# Mutating a minibinder against SprT

Our target is protein SprT from Vibrio atlanticus.

Target sequence: MSYTPQQHRVNKKLGECLAIANQHFSREFPCPTVTYKLRGKAAGKAYLQLNEIKLNQVLFSENEDAFINEVVPHELAHLITHQVFGRVRPHGNEWKYVMEKVFNVPARTTHSLEITSVQGKTFEYRCDCTTYPLSIRRHNKVIRNQSTYRCQQCQQTLAFTGLQLS

Starting binder: MTEAQRRSLQRVPDLKLAIVMTKEEIANVQRERREHVARYKRASKDPGVFDEDLEEMRLQIADLDEDLRKWARLLPRLKRELPRAIANHALQ

This is the structural model for those sequences.
């Protein structure tokens, strides 16, 4: 199994941050497992007892630099914080210390990601009774004749009005 | 105290904490899974819900099931290691 170029960047950044943490705390922290199956609006999640980081592949592909510079150290800091300090507040002073003093990354509790593609452009579709905003992914499927969508109430196939809503 | 003695002393409370936290994570994921299953059941009876939405809901539930399987493997290992760590501490 090979890594994509983007996944190699994650592995490289993770190794860099681990080396910094190892030197700072004079111990060798285990390398976490990284998976890319996180869904929804969250950029990442740290599973403390599994030493695992889950990353949102959609947000990663759209925000590669922010993931490398902010999300990877953010999630690793949760793992390091737990392994050094035990059970503490997730975004408390200990986590902030690891972010700011060990990784030299601003300690924000939310990622400063540009998530415009996940929130995305929406396009107005209608039937005889109402309108629906469809995501760009659904819109593209309709335009490419790969899918149709029906109104929940009247069962009519929704038609693009020509209007982009966002 | 030597570094090895210090690590040995810390092993027992570390395992106890890991067991407690793993049980908490399992409960949280089980609760989240129940919420997603309930949402999926309601959506599956709604003729206006798009098939893509139903598939995404199924994938979310499957991902939570994969997470639960990871903890189902971890928790028994932690529970087996605890008595071993206690015995090793008693030998120190």
């Amino acid at each position: 199994m090979s890594y994509t170029p983007q996944q190699h960047r994650v592995n490289k950044k993770l190794g860099e941050c681990l080396a910094i943490a190892n030197q700072h705390f004079s111990r060798e922290f285990p390398c976490p497992t990284v998976t890319y199956k996180l869904r929804g609006k969250a950029a990442g999640k740290a599973y403390l007892q599994l030493n695992e980081i889950k990353l949102n592949q959609v947000l990663f592909s759209e925000n590669e630099d922010a993931f490398i510079n902010e999300v990877v150290p953010h999630e690793l800091a949760h793992l390091i914080t737990h392994q050094v300090f035990g059970r503490v507040r997730p975004h408390g002073n200990e986590w902030k210390y690891v972010m700011e003093k060990v990784f030299n990354v601003p300690a924000r509790t939310t990622h400063s990601l540009e998530i415009t593609s996940v929130q995305g452009k929406t396009f107005e579709y209608r039937c005889d009774c109402t309108t629906y905003p469809l995501s760009i992914r659904r819109h593209n499927k309709v335009i490419r004749n790969q899918s149709t969508y029906r109104c929940q109430q009247c069962q009519q196939t929704l038609a693009f009005t020509g209007l982009q809503l966002s | 105290m030597t570094e090895a003695q210090r690590r040995s002393l810390q092993r027992v409370p570390d395992l106890k904490l890991a067991i407690v936290m793993t049980k908490e994570e399992i409960a949280n994921v089980q609760r989240e899974r129940r919420e997603h299953v309930a949402r999926y059941k309601r959506a599956s009876k709604d003729p206006g819900v798009f098939d893509e939405d139903l598939e995404e809901m199924r994938l979310q539930i499957a991902d939570l099931d994969e997470d639960l399987r990871k903890w189902a493997r971890l928790l028994p290992r932690l529970k087996r290691e605890l008595p071993r760590a206690i015995a090793n501490h008693a030998l120190q």

Every structure and outcome here is a model's prediction, plausible but never measured.

## Trial 1: Phe50→Asp

We begin with Phe50→Asp in the binder's loop, where the ring lies against the target's Leu134, Tyr149 and Leu158. Predicted affinity stays level with that of the parent, our best design so far, so we keep phenylalanine.

Asp50 hydrogen-bonds to target Ser135 and forms salt bridges with Arg137 and Arg138, while binder Glu52 and Asp53 lose theirs to Arg138. The gains and losses seem to cancel.

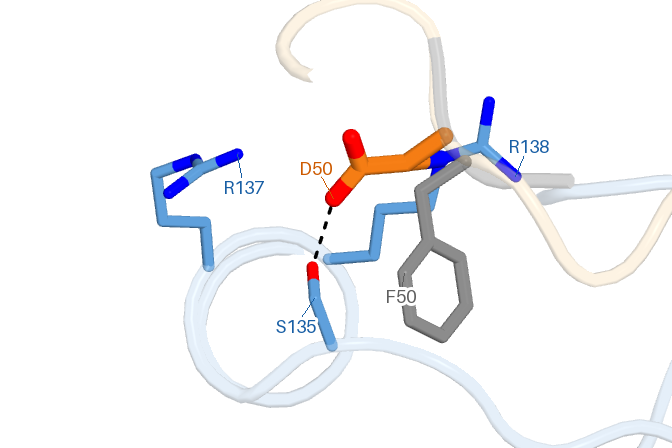
Phe50→Asp, with the old side chain gray, the new one orange, and target Ser135, Arg137 and Arg138 blue. Only one of the repeated predictions is pictured each time, with dashes for its possible hydrogen bonds; the text counts only contacts that most of the models share.

## Trial 2: Ala18→Asp/Met21→Tyr/Asp63→Glu

In the binder's first helix, Ala18 grazes target Gln49, and Met21 rests on Gln49 and His82. In its second helix, Asp63 pairs with target Arg39. With all three mutated, the binder is predicted to bind worse.

Tyr21 extends to target Gly86 and Arg87, and Glu63 switches to target Lys54, but binder Leu17 and Trp71 each lose packing. Asp18 makes only glancing contact. We can't separate the three effects.

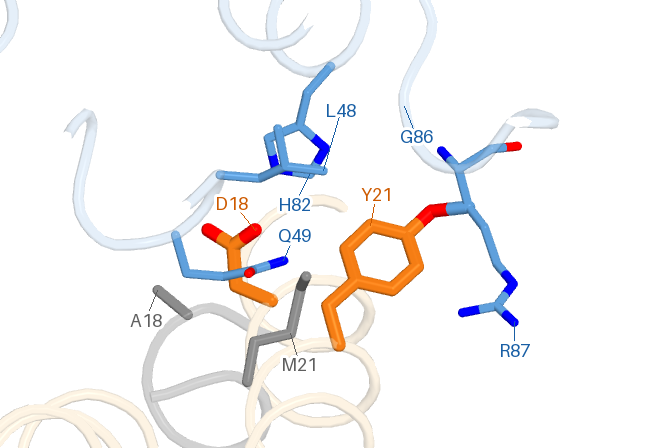
Met21→Tyr and Ala18→Asp with target Gln49, His82, Gly86 and Arg87.

## Trial 3: Ala18→Gly/Lys41→Arg/Trp71→Tyr

Binder Ala18, again, brushes target Gln49, and Lys41, further along the first helix, has no steady partner. Trp71, in the second helix, covers target Tyr47 and Leu50. In the model, this variant performs far better and becomes the parent.

Tyr71 keeps only the Leu50 contact, Gly18 still brushes Gln49, and Arg41 remains free. Binder Leu17 gains target Gly86. Smaller residues at 18 and 71 may help the helices settle, but no single mutation can claim the gain.

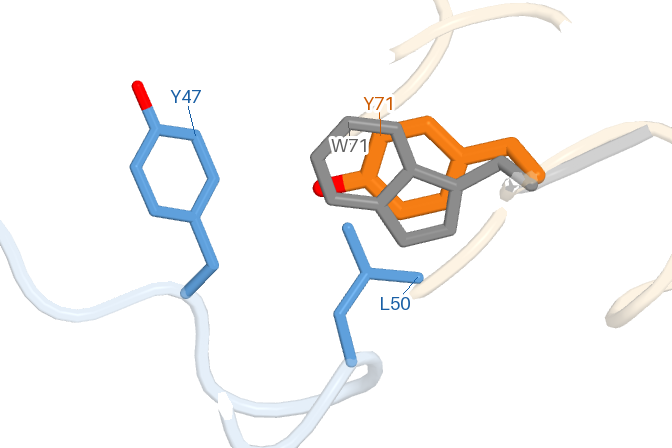
Trp71→Tyr with target Tyr47 and Leu50.

## Trial 4: Glu3→Pro/Asn28→Ala/Gln60→Glu

Glu3 and Asn28, in the binder's first helix, have no lasting target contact, while Gln60, in the second, leans on target Arg39. Affinity is expected to stay level, and the parent stands.

Glu60 only skims Arg39. An acid near an arginine, you see, doesn't guarantee a salt bridge.

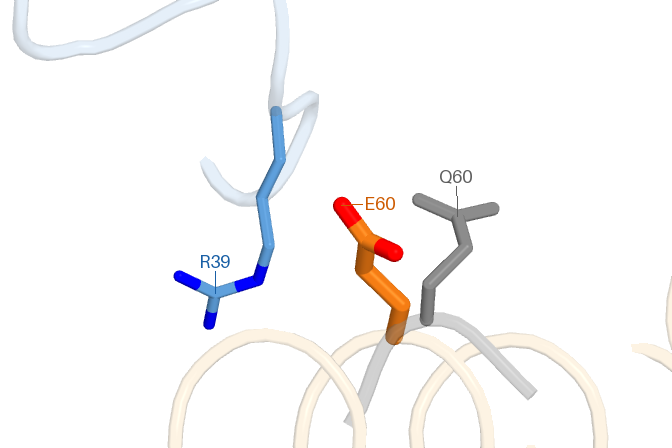
Gln60→Glu with target Arg39.

## Trial 5: Asp63→Trp

Binder Asp63 touches target Lys37 and pairs with Arg39. With tryptophan there, the binder ends up binding slightly better in the model, and we carry the mutation forward.

The ring spreads over the target loop at Lys37, Leu38 and Arg39. Lysine and arginine have long hydrocarbon stems, so packing against them plausibly repays the lost salt bridge.

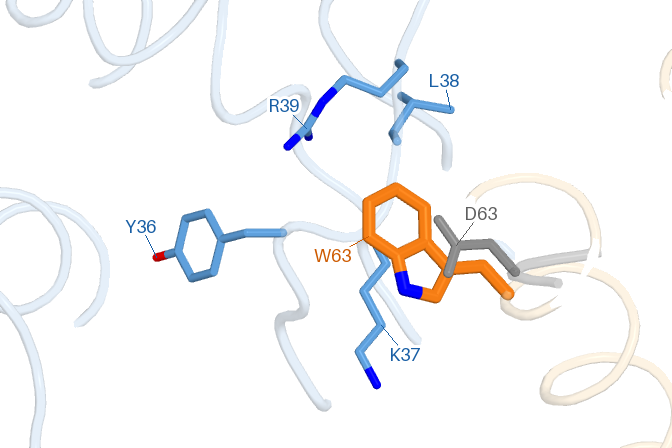
Asp63→Trp with target Tyr36, Lys37, Leu38 and Arg39.

## Trial 6: Phe50→Asn/Trp63→Asn/Tyr71→Leu

Now three binder rings change. Phe50 sits on target Tyr132, Leu134 and Tyr149, Trp63 on the loop we just met, and Tyr71 on target Leu50. The variant is predicted to perform far worse than the parent.

The binder shifts. Asn50 and Leu71 hold nothing steadily, and Asn63 makes just a hydrogen bond to the backbone of target Arg39. The combined loss of packing is the likely cause.

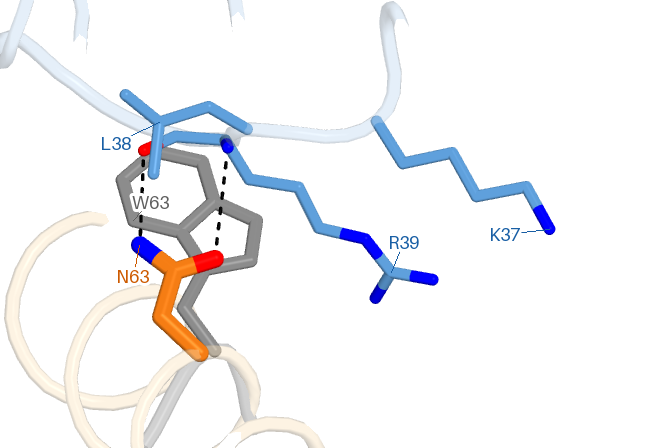
Trp63→Asn with target Lys37, Leu38 and Arg39.

## Trial 7: Lys70→Phe

Lys70, in the binder's second helix, lies against target Leu50 and forms a salt bridge with target Glu52. With phenylalanine, predicted affinity sinks far below the parent's.

The model can't place this binder reliably. Presumably a ring can't do both of lysine's jobs, packing and pairing with an acid.

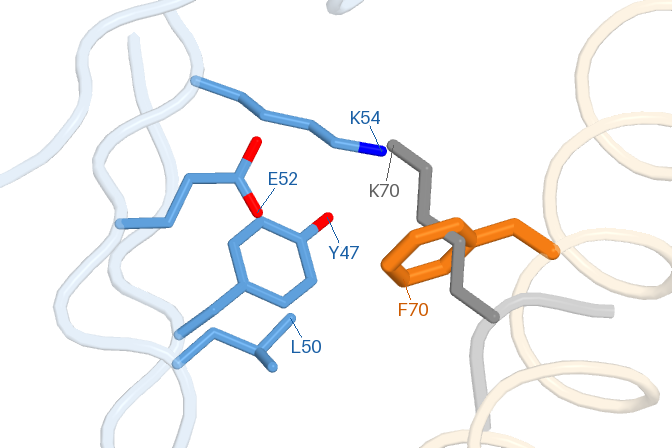
Lys70→Phe with target Tyr47, Leu50, Glu52 and Lys54.

## Trial 8: Gly18→Ala/Thr22→Ser/Gln60→Glu

Binder Gly18 and Thr22, a helical turn apart, both graze target Gln49, and Gln60 rests on target Arg39. With these three mutations, the binder is expected to bind far worse.

No dependable pose emerges, so contacts can't tell us why. Gln60→Glu was tolerated in trial 4, though in different company.

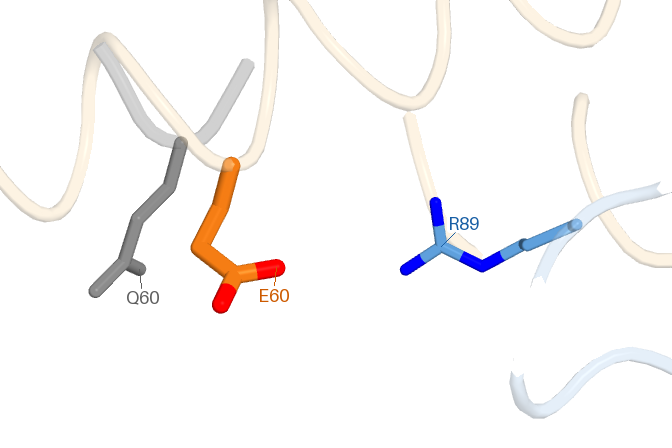
Gln60→Glu with target Arg89.

## Trial 9: Glu25→Gln

Glu25, in the binder's first helix, packs against target Gln49 and hydrogen-bonds to its backbone. The glutamine variant performs far worse in the prediction.

Its placement is uncertain. Since glutamine is nearly the same size, we might infer that the carboxylate matters, as a charge or as a hydrogen-bond acceptor.

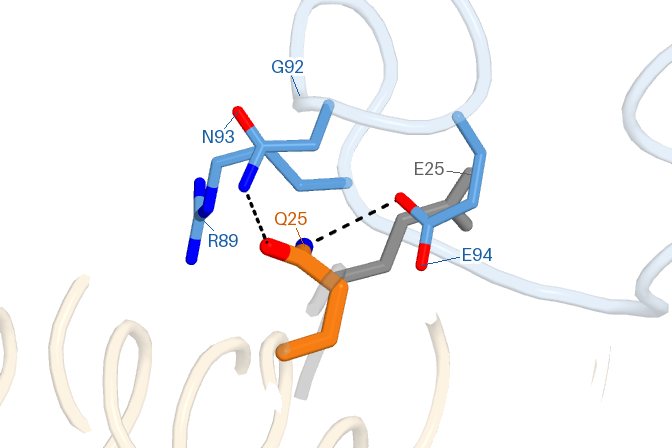
Glu25→Gln with target Arg89, Gly92, Asn93 and Glu94.

## Trial 10: Glu52→Met

The binder's own Glu52, early in the second helix, pairs with target Arg138 and touches Tyr149. The methionine variant's computed affinity falls far below the parent's.

We have no trustworthy pose to inspect. Methionine could pack, but it offers this basic patch no opposite charge, which may explain the drop.

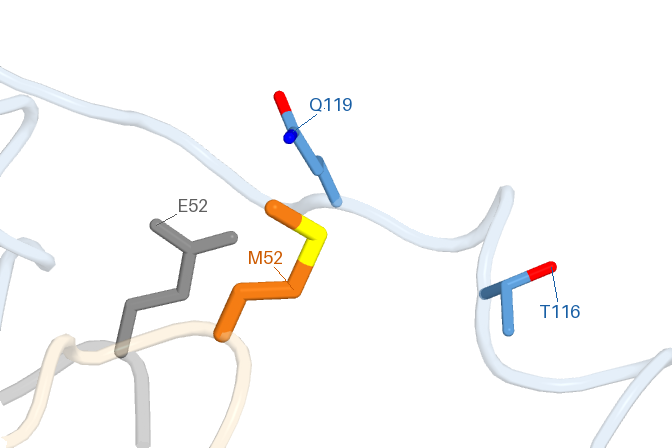
Glu52→Met with target Thr116 and Gln119.

## Trial 11: Gly18→Leu

Let's return to binder Gly18, at the edge of target Gln49. As for leucine here, the binder ends up far weaker in the model.

It finds no convincing position. Space may be tight, since alanine and aspartate here also appear only in designs predicted to be weaker than this parent.

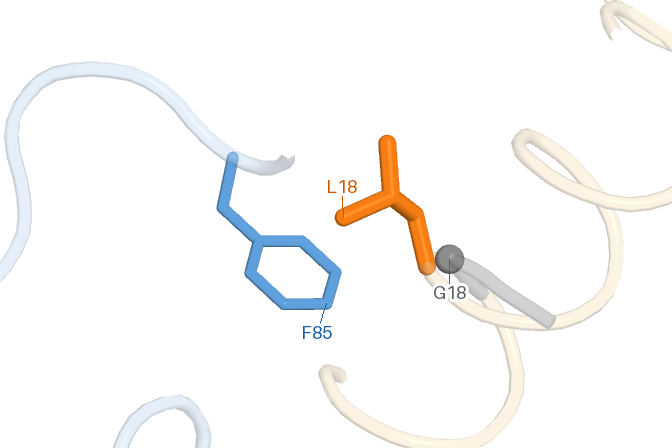
Gly18→Leu with target Phe85.

## Trial 12: Gly48→Met

Gly48 sits in the binder's loop without a steady target contact. The methionine variant is predicted to perform far worse than the parent.

The pose is unresolved, and contacts offer no explanation. Glycine allows unusual backbone angles, which the loop may need to present Phe50.

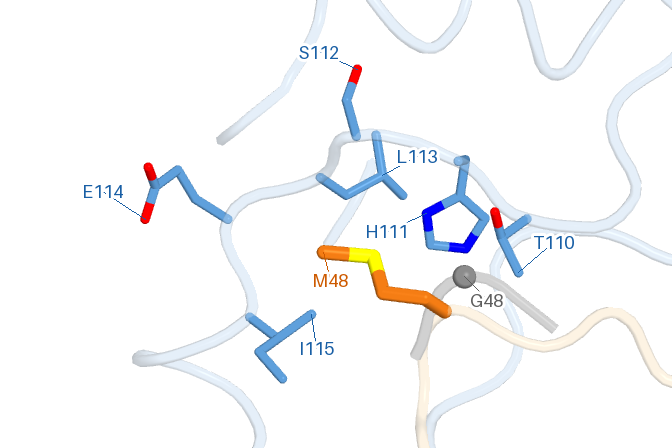
Gly48→Met with target Thr110 through Ile115.

## Trial 13: Met21→Ser

Binder Met21 spans target Gln49 and His82. With serine, predicted affinity drops below the parent's.

Ser21 reaches only Gln49, and binder Leu17 loses target Arg87. Serine seems too short. Tyrosine also belonged to a weaker variant in trial 2, so methionine's flexible fit may count for more than size alone.

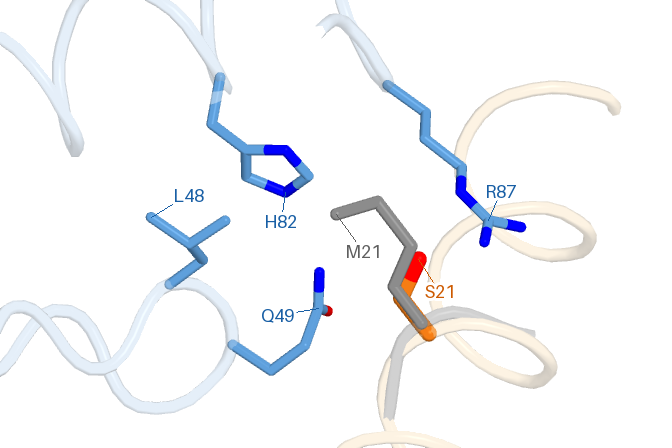
Met21→Ser with target Leu48, Gln49, His82 and Arg87.

## Trial 14: Thr22→Ser

Binder Thr22, just brushing target Gln49, now becomes serine on its own. The binder is predicted to bind slightly better, and this is our new parent.

Ser22 touches Gln49 just as lightly. Binder Leu17 gains target Gly86 while binder Asp67 loses target Tyr47, which hardly explains the improvement. Looking back, Gly18→Ala becomes the main suspect in trial 8, though the mutations may interact.

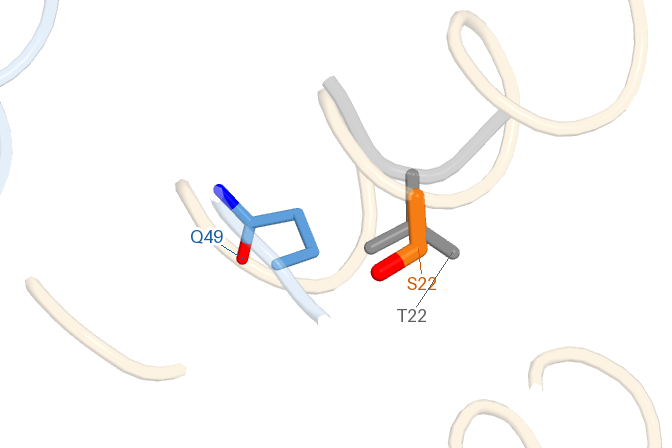
Thr22→Ser with target Gln49.

## Trial 15: Glu66→Thr

Glu66, in the binder's second helix, forms a salt bridge with target Lys37. In the model, the threonine variant performs far worse.

The binder adopts a different pose, where Thr66 has no regular partner. The long acidic side chain probably helps hold this helix in place.

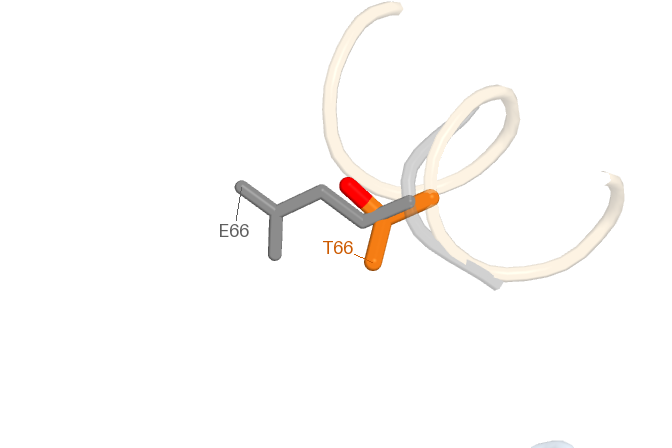
Glu66→Thr, with no target residue near enough to draw.

## Trial 16: Val20→Ser/Glu66→Asp/Lys70→Val

Val20, in the binder's first helix, skims target Arg87. Glu66 pairs with target Lys37, and Lys70 holds target Leu50 and Glu52. The triple variant's affinity is expected to fall below the parent's.

The binder sits differently, with Val70 on target Val88 and both Ser20 and Asp66 unengaged. Aspartate may lack the reach, and valine lacks the charge. That fits trials 7 and 15, but we can't apportion the loss.

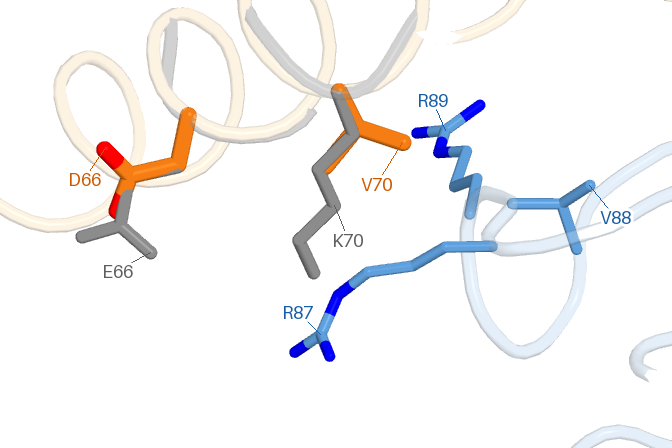
Lys70→Val and Glu66→Asp with target Arg87, Val88 and Arg89.

## Trial 17: Tyr71→Met

Binder Tyr71 rests on target Leu50. With methionine, the binder ends up binding far worse in the prediction.

The pose changes, and Met71 finds no stable contact. Tryptophan and tyrosine both engage Leu50 while leucine and methionine don't, suggesting that this spot favors a flat ring.

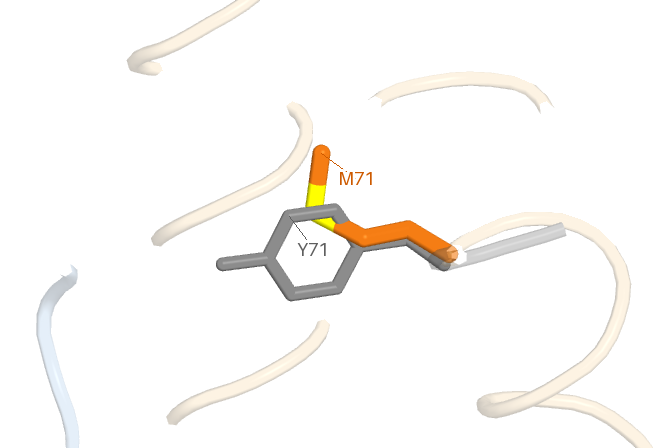
Tyr71→Met, with no target residue near enough to draw.

## Trial 18: Val37→Ile

Val37, in the binder's first helix, has no steady hold on the target. With isoleucine, predicted affinity stays level, and we keep the parent.

Ile37 is likewise unengaged, which may be why it matters little, although binder Met21 gains target Arg87 and binder Glu52 lets go of target Lys141 and Tyr149.

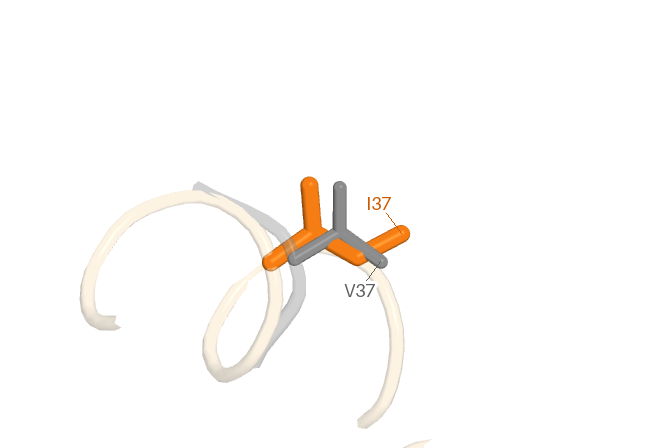
Val37→Ile, with no target residue near enough to draw.

## Ala18→Gly/Thr22→Ser/Lys41→Arg/Asp63→Trp/Trp71→Tyr

Our best design is the one from trial 14. Its interface is modelled confidently, and it is predicted to bind far better than the starting binder.

Final binder: MTEAQRRSLQRVPDLKLGIVMSKEEIANVQRERREHVARYRRASKDPGVFDEDLEEMRLQIAWLDEDLRKYARLLPRLKRELPRAIANHALQ

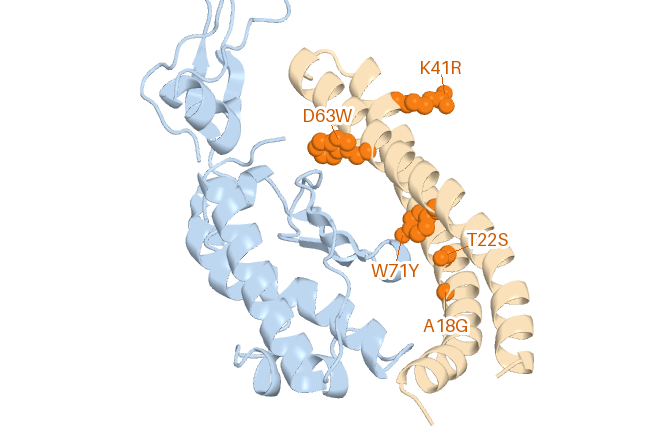
The final complex, with the target pale blue, the binder pale orange and the mutated side chains as orange spheres.

So what does SprT want? On the binder's first helix, the predictions favor methionine at 21 against target Gln49 and His82, glutamate at 25 for the backbone of Gln49, and small residues at 18 and 22. Binder Leu17 and Glu24 engage target Arg87, though neither was varied.

In the loop, they favor glycine at 48. Phe50 covers the target patch around Leu134 and Tyr149, but aspartate does about as well, apparently by using nearby arginines.

On the second helix, they favor glutamate at 52 near target Arg138 and Lys141, glutamate at 66 for target Lys37, and lysine at 70 for target Glu52. They also favor a ring at 71 on target Leu50 and, slightly, tryptophan at 63 across target Lys37 to Arg39.

The predictions argue against adding bulk at either glycine, shortening Met21, removing the charges at 25, 52, 66 or 70, and giving up the ring at 71.